Researcher: This mostly helical site on an IS30 family transposase mixes greasy side chains with charged ones. How does a binder cover the first without stranding the second?

The target is MRHKRLYGLSIAERPEVINRREEFGHREIDTVVGRKDSKAVLLTLDERSTRFRYIIKITGRSMSAVEEGIKALRKLYGKVFDSVFRSITSDNGSEFASLPQLLPGLPVYYAHPYSAYERGLNEKQNSLIRRFLPKGSSFDRVSADKILEIQNWINRLPRKSFAYASPEELFSAVLLDFAI

The starting minibinder is QLTPKEKLKLIIEKMINRLKENGIDEEKIEEFIEIAEKALEKVGENDLDAAFEAILKLIMIVLELFLDQ

Predicted complex (target, then binder):
């Protein structure tokens, strides 16, 4: 029996500080798929310590589409990117195989199939998207403005575990400490 | 109690002071001030969402100025 080869570093090599969700800058990357015949998917990145979610619509579940999503993300942060991204954790999907090459110097960790690692953040955050885009929706005609609306709603939702602070409030507070 | 717009104004003042203390070129600081004043002008007195959006935009500009040094 041969295990599927990881595309990079194993999640088992990920420092414990990342597992605890206490340090800023560690992201989980995922795709959210729509209806079976929909080409477009949503690329998501969640910042683990604040639960801040970035969402972008990409043309498909492919390495080239993910590359374009990463380029958009890098353009959004510009020169600040390396200051606010410390790692990415991914499942071992083929669409994520090129992340280490796309992001040189940024640790990318891959989860083994069926491995027990924390996926509960992604599941909770994905369920919030489904309030706007129910299971069976096509993403092909969803506008960038609608994606931004969903992203803003998720990031502004007060979270009981944060004493009702929102992910946006926590995320901006961390970044503000760098600027003042 | 400070309104969201008043808090944004204080944050902008802190950003300007931080840029000066870090030796950012005076011309670039003047450009930042112009951008920040326009952003502040668009924020309603109690508009928390607009104030947060302005803060995030301005944070990114300040951090880029530090990195360009």
């Amino acid at each position: 029996m041969r295990h599927k080869r990881l595309y990079g570093l194993s999640i088992a090599e990920r420092p414990e500080v990342i597992n605890r969700r206490e340090e800023f800058g560690h992201r989980e990357i995922d795709t959210v798929v729509g209806r079976k015949d929909s080409k477009a998917v949503l690329l998501t990145l969640d910042e683990r310590s604040t639960r801040f979610r970035y969402i972008i619509k990409i043309t498909g579940r492919s390495m080239s589409a993910v590359e374009e999503g990463i380029k958009a993300l890098r353009k959004l942060y510009g020169k600040v990117f390396d200051s606010v991204f410390r790692s990415i954790t991914s499942d071992n999907g083929s669409e994520f195989a090129s992340l280490p090459q796309l992001l040189p110097g940024l640790p990318v960790y891959y989860a083994h199939p069926y491995s027990a690692y924390e996926r509960g953040l992604n599941e909770k955050q994905n369920s919030l998207i489904r309030r706007f885009l129910p299971k069976g929706s096509s993403f092909d005609r969803v506008s960038a403005d609608k994606i931004l609306e969903i992203q803003n709603w998720i990031n502004r939702l007060p979270r009981k575990s944060f004493a009702y602070a929102s992910p946006e409030e926590l995320f901006s507070a961390v970044l503000l400490d760098f600027a003042i | 109690q400070l309104t969201p717009k008043e808090k944004l104004k204080l944050i902008i003042e802190k950003m300007i002071n931080r840029l000066k203390e870090n030796g950012i070129d005076e011309e670039k600081i003047e450009e930042f001030i112009e951008i920040a004043e326009k952003a502040l002008e668009k924020v309603g007195e109690n508009d928390l969402d607009a104030a947060f959006e302005a803060i995030l935009k301005l944070i990114m500009i300040v951090l880029e100025l530090f990195l360009d040094q």

Modeller: The structures and binding effects here are all computed judgements, not measurements. Every mutant is compared with the template, the best binder so far.

Researcher: Binder Ile11, in helix 1, rests on target Leu176. True or false: Ile11Met boosts predicted affinity.

Modeller: True, it goes up, and this becomes the template. Methionine, long and unbranched, also reaches target Ser172, which may help. The binder shifts too, trading several contacts and pairing its Arg18 with target Asp177.

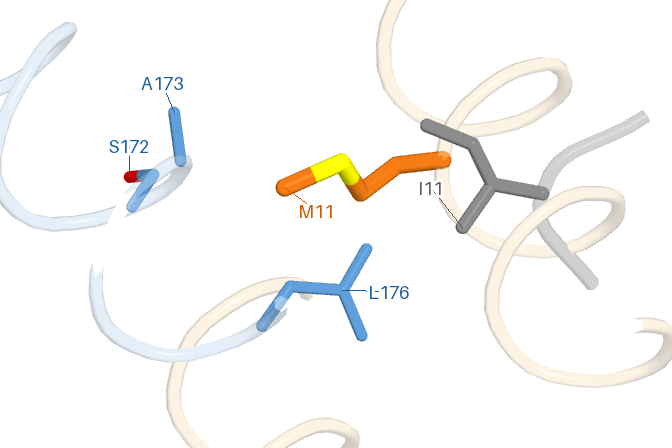
Ile11Met, with the old side chain gray, the new one orange, and target Ser172, Ala173 and Leu176 blue. Each close-up shows one of several predicted models, with close polar atoms joined by dashes; the description keeps to bonds found in a majority of the models.

Researcher: Binder Lys14, one turn along, grazes target Leu176. Does Lys14Arg reduce predicted affinity?

Modeller: No, it leaves it as is, so the template stays. Arginine offers the same charge and the same glancing contact.

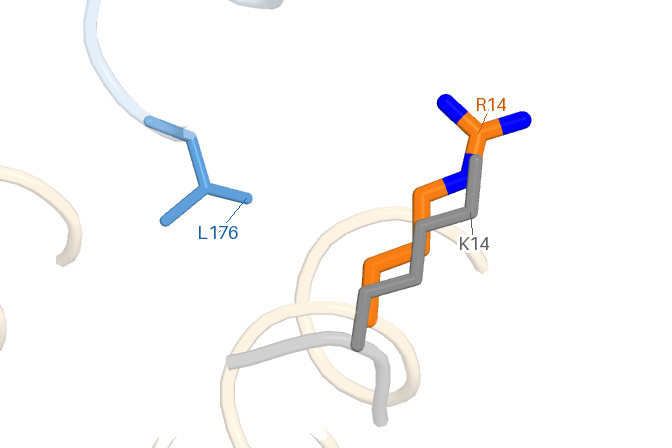
Lys14Arg beside target Leu176.

Researcher: Binder Leu63, in helix 3, lies against target Val80 and Ala179. With Leu63Ile as the only difference, would modelled binding remain the same?

Modeller: No, it would increase, and isoleucine is kept. Its partners are unchanged, so they don't explain the gain; branching nearer the backbone may fit this greasy patch better.

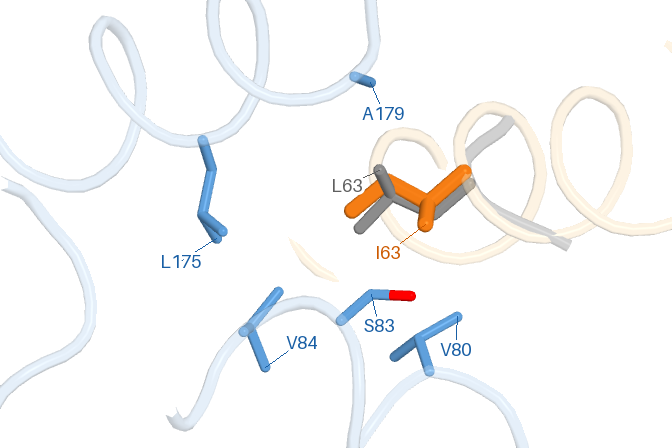
Leu63Ile among target Val80, Leu175 and Ala179.

Researcher: Binder Glu26, in helix 2, has no lasting target contact. True or false: Glu26Pro boosts predicted affinity.

Modeller: False; it stays level. Proline is also away from the interface, and isn't adopted.

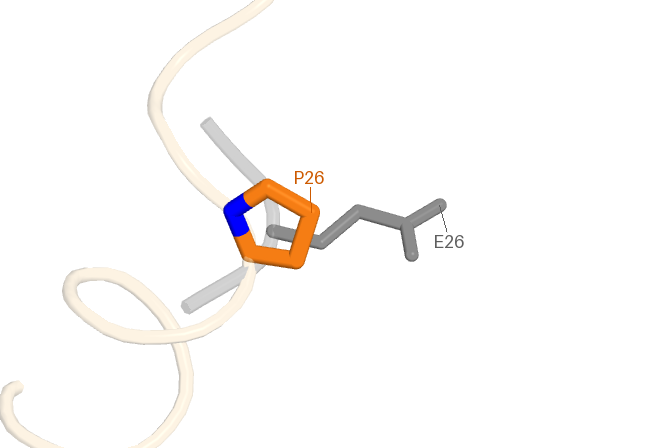
Glu26Pro, with no target residue nearby.

Researcher: Binder Lys7 pairs with target Glu169, Met11 touches target Ser172 and Leu176, and Leu48 in helix 3 meets target Arg156. Do Lys7Ala, Met11Val and Leu48Glu together reduce predicted affinity?

Modeller: Yes, sharply, so the template stands. Ala7 and Glu48 lose hold of the target, Val11 only skims its Leu176 and Ile180, and binder Arg18 loses its salt bridge. These losses probably outweigh contacts gained elsewhere, but no single mutation can be blamed.

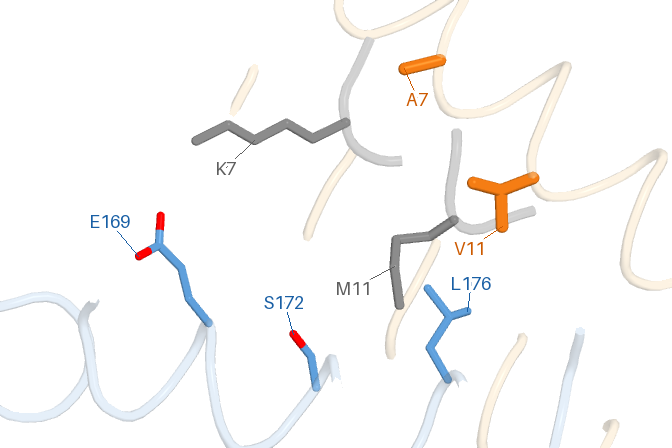
Met11Val and Lys7Ala near target Glu169, Ser172 and Leu176.

Researcher: Binder Arg18, in helix 1, pairs with target Asp177, and Leu48 still meets target Arg156. With Arg18Lys and Leu48Ala, would computed binding remain the same?

Modeller: No, it would increase, and both carry forward. Lys18 keeps the salt bridge and lies along target Leu176 and Ile180, while the Ala48 backbone hydrogen-bonds to target Arg156. Either could be responsible.

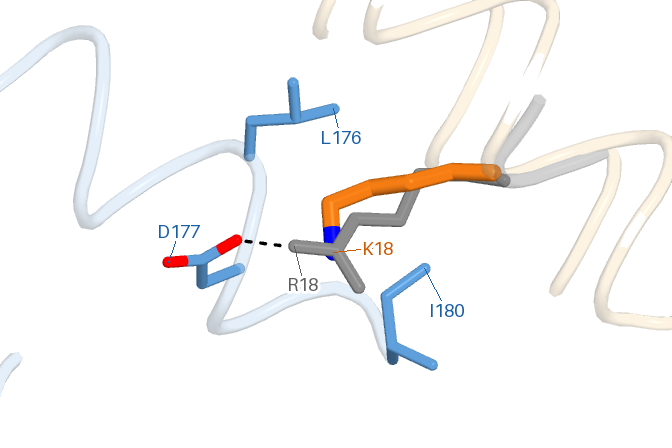
Arg18Lys beside target Leu176, Asp177 and Ile180.

Researcher: Binder Lys14 still only brushes target Leu176. True or false: Lys14Arg boosts this template's predicted affinity.

Modeller: False; it stays level, and lysine remains. Arginine settles against target Leu176 and pairs with Asp177, but the cost of shedding water may cancel that benefit.

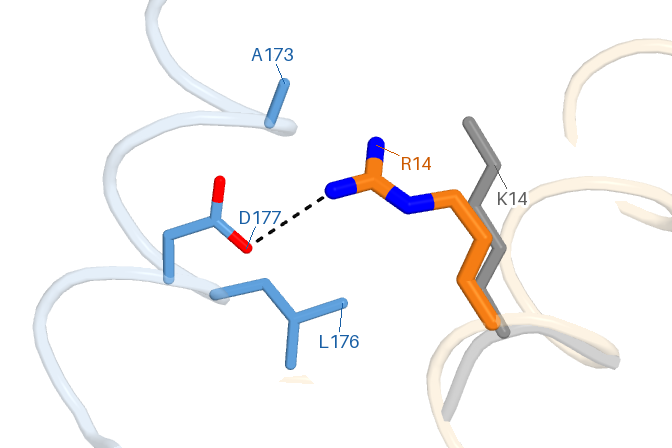
Lys14Arg near target Ala173, Leu176 and Asp177.

Researcher: Binder Met15, in helix 1, touches target Leu176. Binder Phe52, in helix 3, meets the target's own Phe52 and Glu168. Do Met15Val and Phe52Trp reduce expected affinity?

Modeller: Yes, greatly, and both are dropped. Their contacts persist, and tryptophan adds target Phe171 and Ser172, but binder Met11 loses target Ser172 and binder Ile59 loses target Leu176. The larger ring may disturb nearby packing, though valine could also contribute.

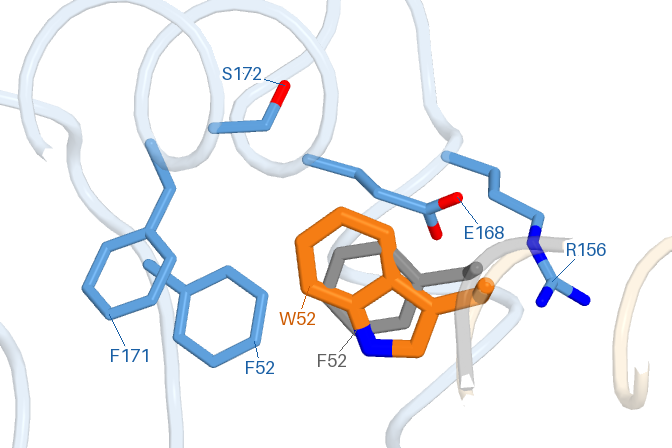
Binder Phe52Trp among target Phe52, Glu168, Phe171 and Ser172.

Researcher: Binder Glu64, in helix 3, leans on target Lys79. With Glu64Phe alone, would predicted binding remain the same?

Modeller: No, it would decrease, so glutamate stays. The ring still touches that lysine, but a negative charge presumably suits it better.

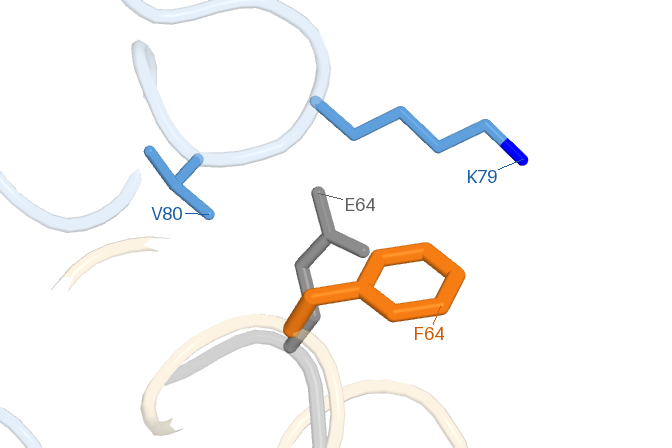
Glu64Phe beside target Lys79 and Val80.

Researcher: Binder Lys14 grazes target Leu176, while Glu27 in helix 2 has no stable target partner. True or false: Lys14Arg with Glu27Lys boosts modelled affinity.

Modeller: False; it stays level, and neither is kept. Arg14 merely grazes the same leucine, and the charge reversal lies outside the interface.

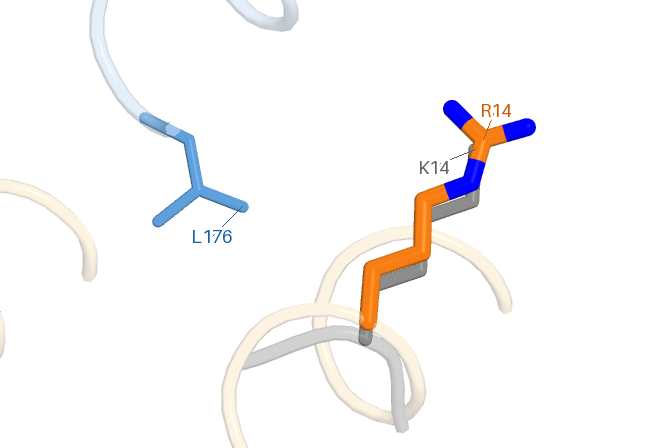
Lys14Arg next to target Leu176.

Researcher: Binder Ile63 now nestles against target Val80, Leu175 and Ala179. Does Ile63Val reduce predicted affinity?

Modeller: Yes, steeply, so isoleucine stays. Valine holds only target Val80; binder Ala48 also loses its hydrogen bond, and Ile59 loses target Ser172. One carbon fewer apparently leaves the patch underfilled.

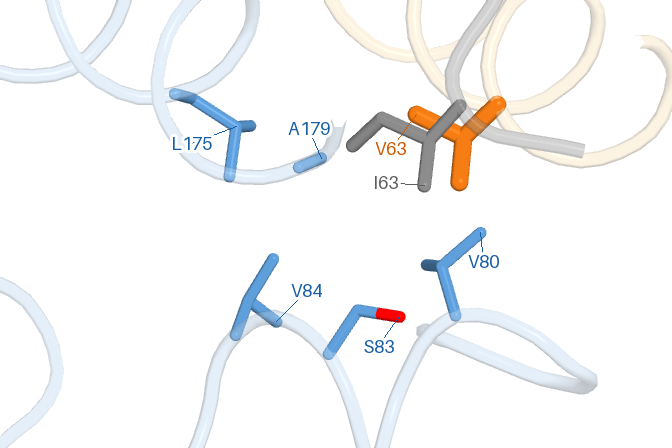
Ile63Val among target Val80, Leu175 and Ala179.

Researcher: Binder Ile63 covers that patch, nearby Phe66 touches target Ile180, and Glu6 in helix 1 has no regular target contact. With Glu6Gln, Ile63Arg and Phe66Val, would computed binding remain the same?

Modeller: No, it would fall a long way, and the template holds. Arg63 keeps target Val80 and hydrogen-bonds to Ser83 but abandons Leu175 and Ala179. Val66 scarcely reaches target Ile180, and Gln6 stays unengaged. Lost greasy contact is a plausible shared cause.

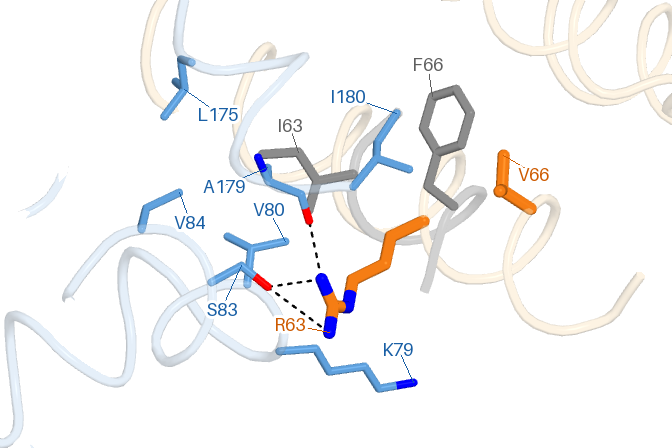
Ile63Arg and Phe66Val near target Val80, Ser83, Ala179 and Ile180.

Researcher: Binder Met11 touches target Ser172, and binder Phe52 meets target Phe52 and Glu168. True or false: Met11Leu with Phe52Tyr boosts predicted affinity.

Modeller: False; it drops sharply, and neither is retained. Tyrosine keeps both partners and hydrogen-bonds to the target's Glu168 backbone, while Leu11 loses steady contact. Leucine's shorter reach or the cost of burying a hydroxyl might explain it.

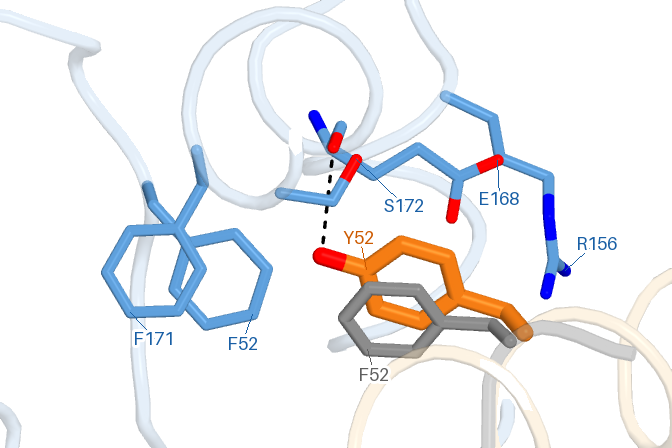
Binder Phe52Tyr among target Phe52, Glu168 and Phe171.

Researcher: Binder Lys18 meets target Leu176, Asp177 and Ile180. In helix 3, Ile59 covers target Ser172, Leu175 and Leu176, next to Ile63 on its greasy patch. Do Lys18Val, Ile59Val and Ile63Met reduce expected affinity?

Modeller: Yes, they reduce it, so this mutant is set aside. Val18 loses the salt bridge, Val59 keeps only target Leu175, and Met63 trades target Leu175 for Val84. Binder Glu64 and Phe66 also lose contacts, so the cost may be spread out.

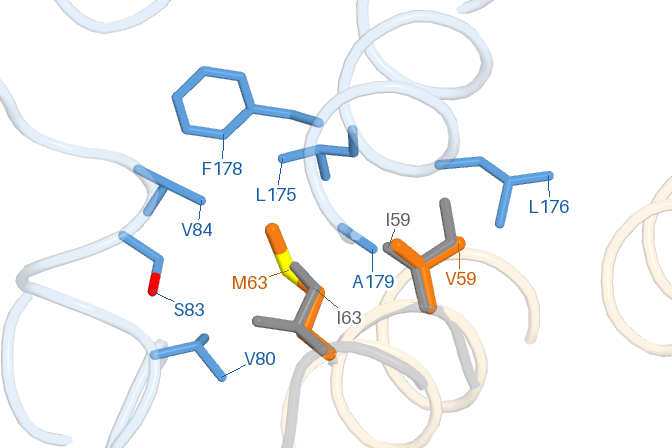
Ile63Met and Ile59Val near target Val80, Val84, Leu175 and Leu176.

Researcher: Binder Met60, in helix 3, lies on target Tyr77 and Val80, while binder Lys14 and Val62 skim target Leu176. With Lys14Arg, Met60Ile and Val62Ala, would predicted binding remain the same?

Modeller: No, it would increase, and all three are kept. Arg14 touches target Ala173 and pairs with Asp177, Ile60 retains methionine's partners, and Ala62 brushes target Ile180. Binder Ile63 gains target Ile180 and Glu64 gains target Val80, though Ile59 loses target Leu176. Helix 3 may seat better. Lys14Arg alone makes no clear difference, so the credit stays with the combination.

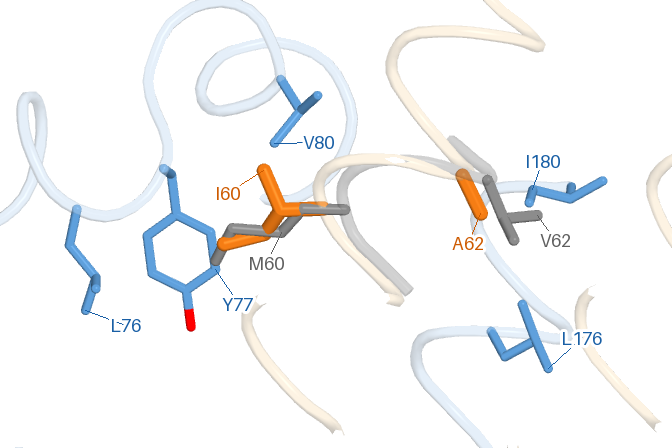
Met60Ile and Val62Ala near target Tyr77, Val80, Leu176 and Ile180.

Researcher: Which design is best overall?

Modeller: The one carrying Ile11Met, Lys14Arg, Arg18Lys, Leu48Ala, Met60Ile, Val62Ala and Leu63Ile. Its predicted binding is far better than the start's, and its interface is modelled with confidence.

Its sequence is QLTPKEKLKLMIERMINKLKENGIDEEKIEEFIEIAEKALEKVGENDADAAFEAILKLIIIAIELFLDQ

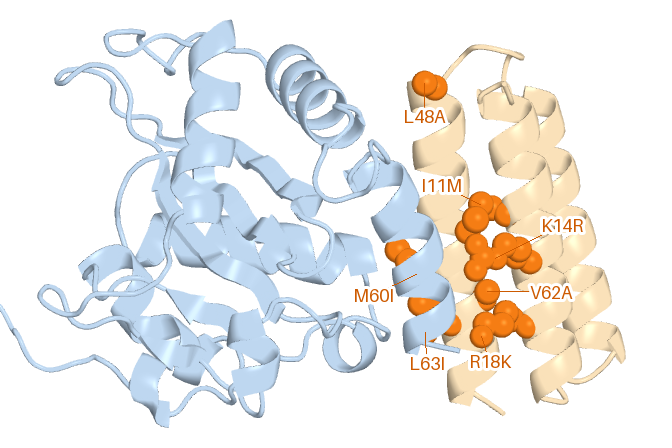
The final complex, with the target pale blue, the binder pale orange and the changed side chains as orange spheres.

Researcher: So what does this target want from a binder?

Modeller: The predictions favor closely fitted hydrophobic side chains on two helices. In helix 3, that means isoleucines at 59, 60 and especially 63, covering the region around target Val80, Leu175 and Ala179, flanked by phenylalanines at 52 and 66. In helix 1, methionines at 11 and 15 cover target Ser172 and Leu176.

Around these, they favor complementary polar groups: binder Lys7 for target Glu169, Lys18 for target Asp177, Glu64 and Asp68 for target Lys79, and Asp49 and the Ala48 backbone for target Arg156.

They disfavor shortening binder position 63 to valine or replacing the acid at 64 with phenylalanine. Larger rings at 52, valine or leucine at 11 and arginine at 63 are suspect too, though seen only alongside other mutations. An added salt bridge or hydrogen bond is no guarantee of a predicted gain, particularly when packing is lost with it.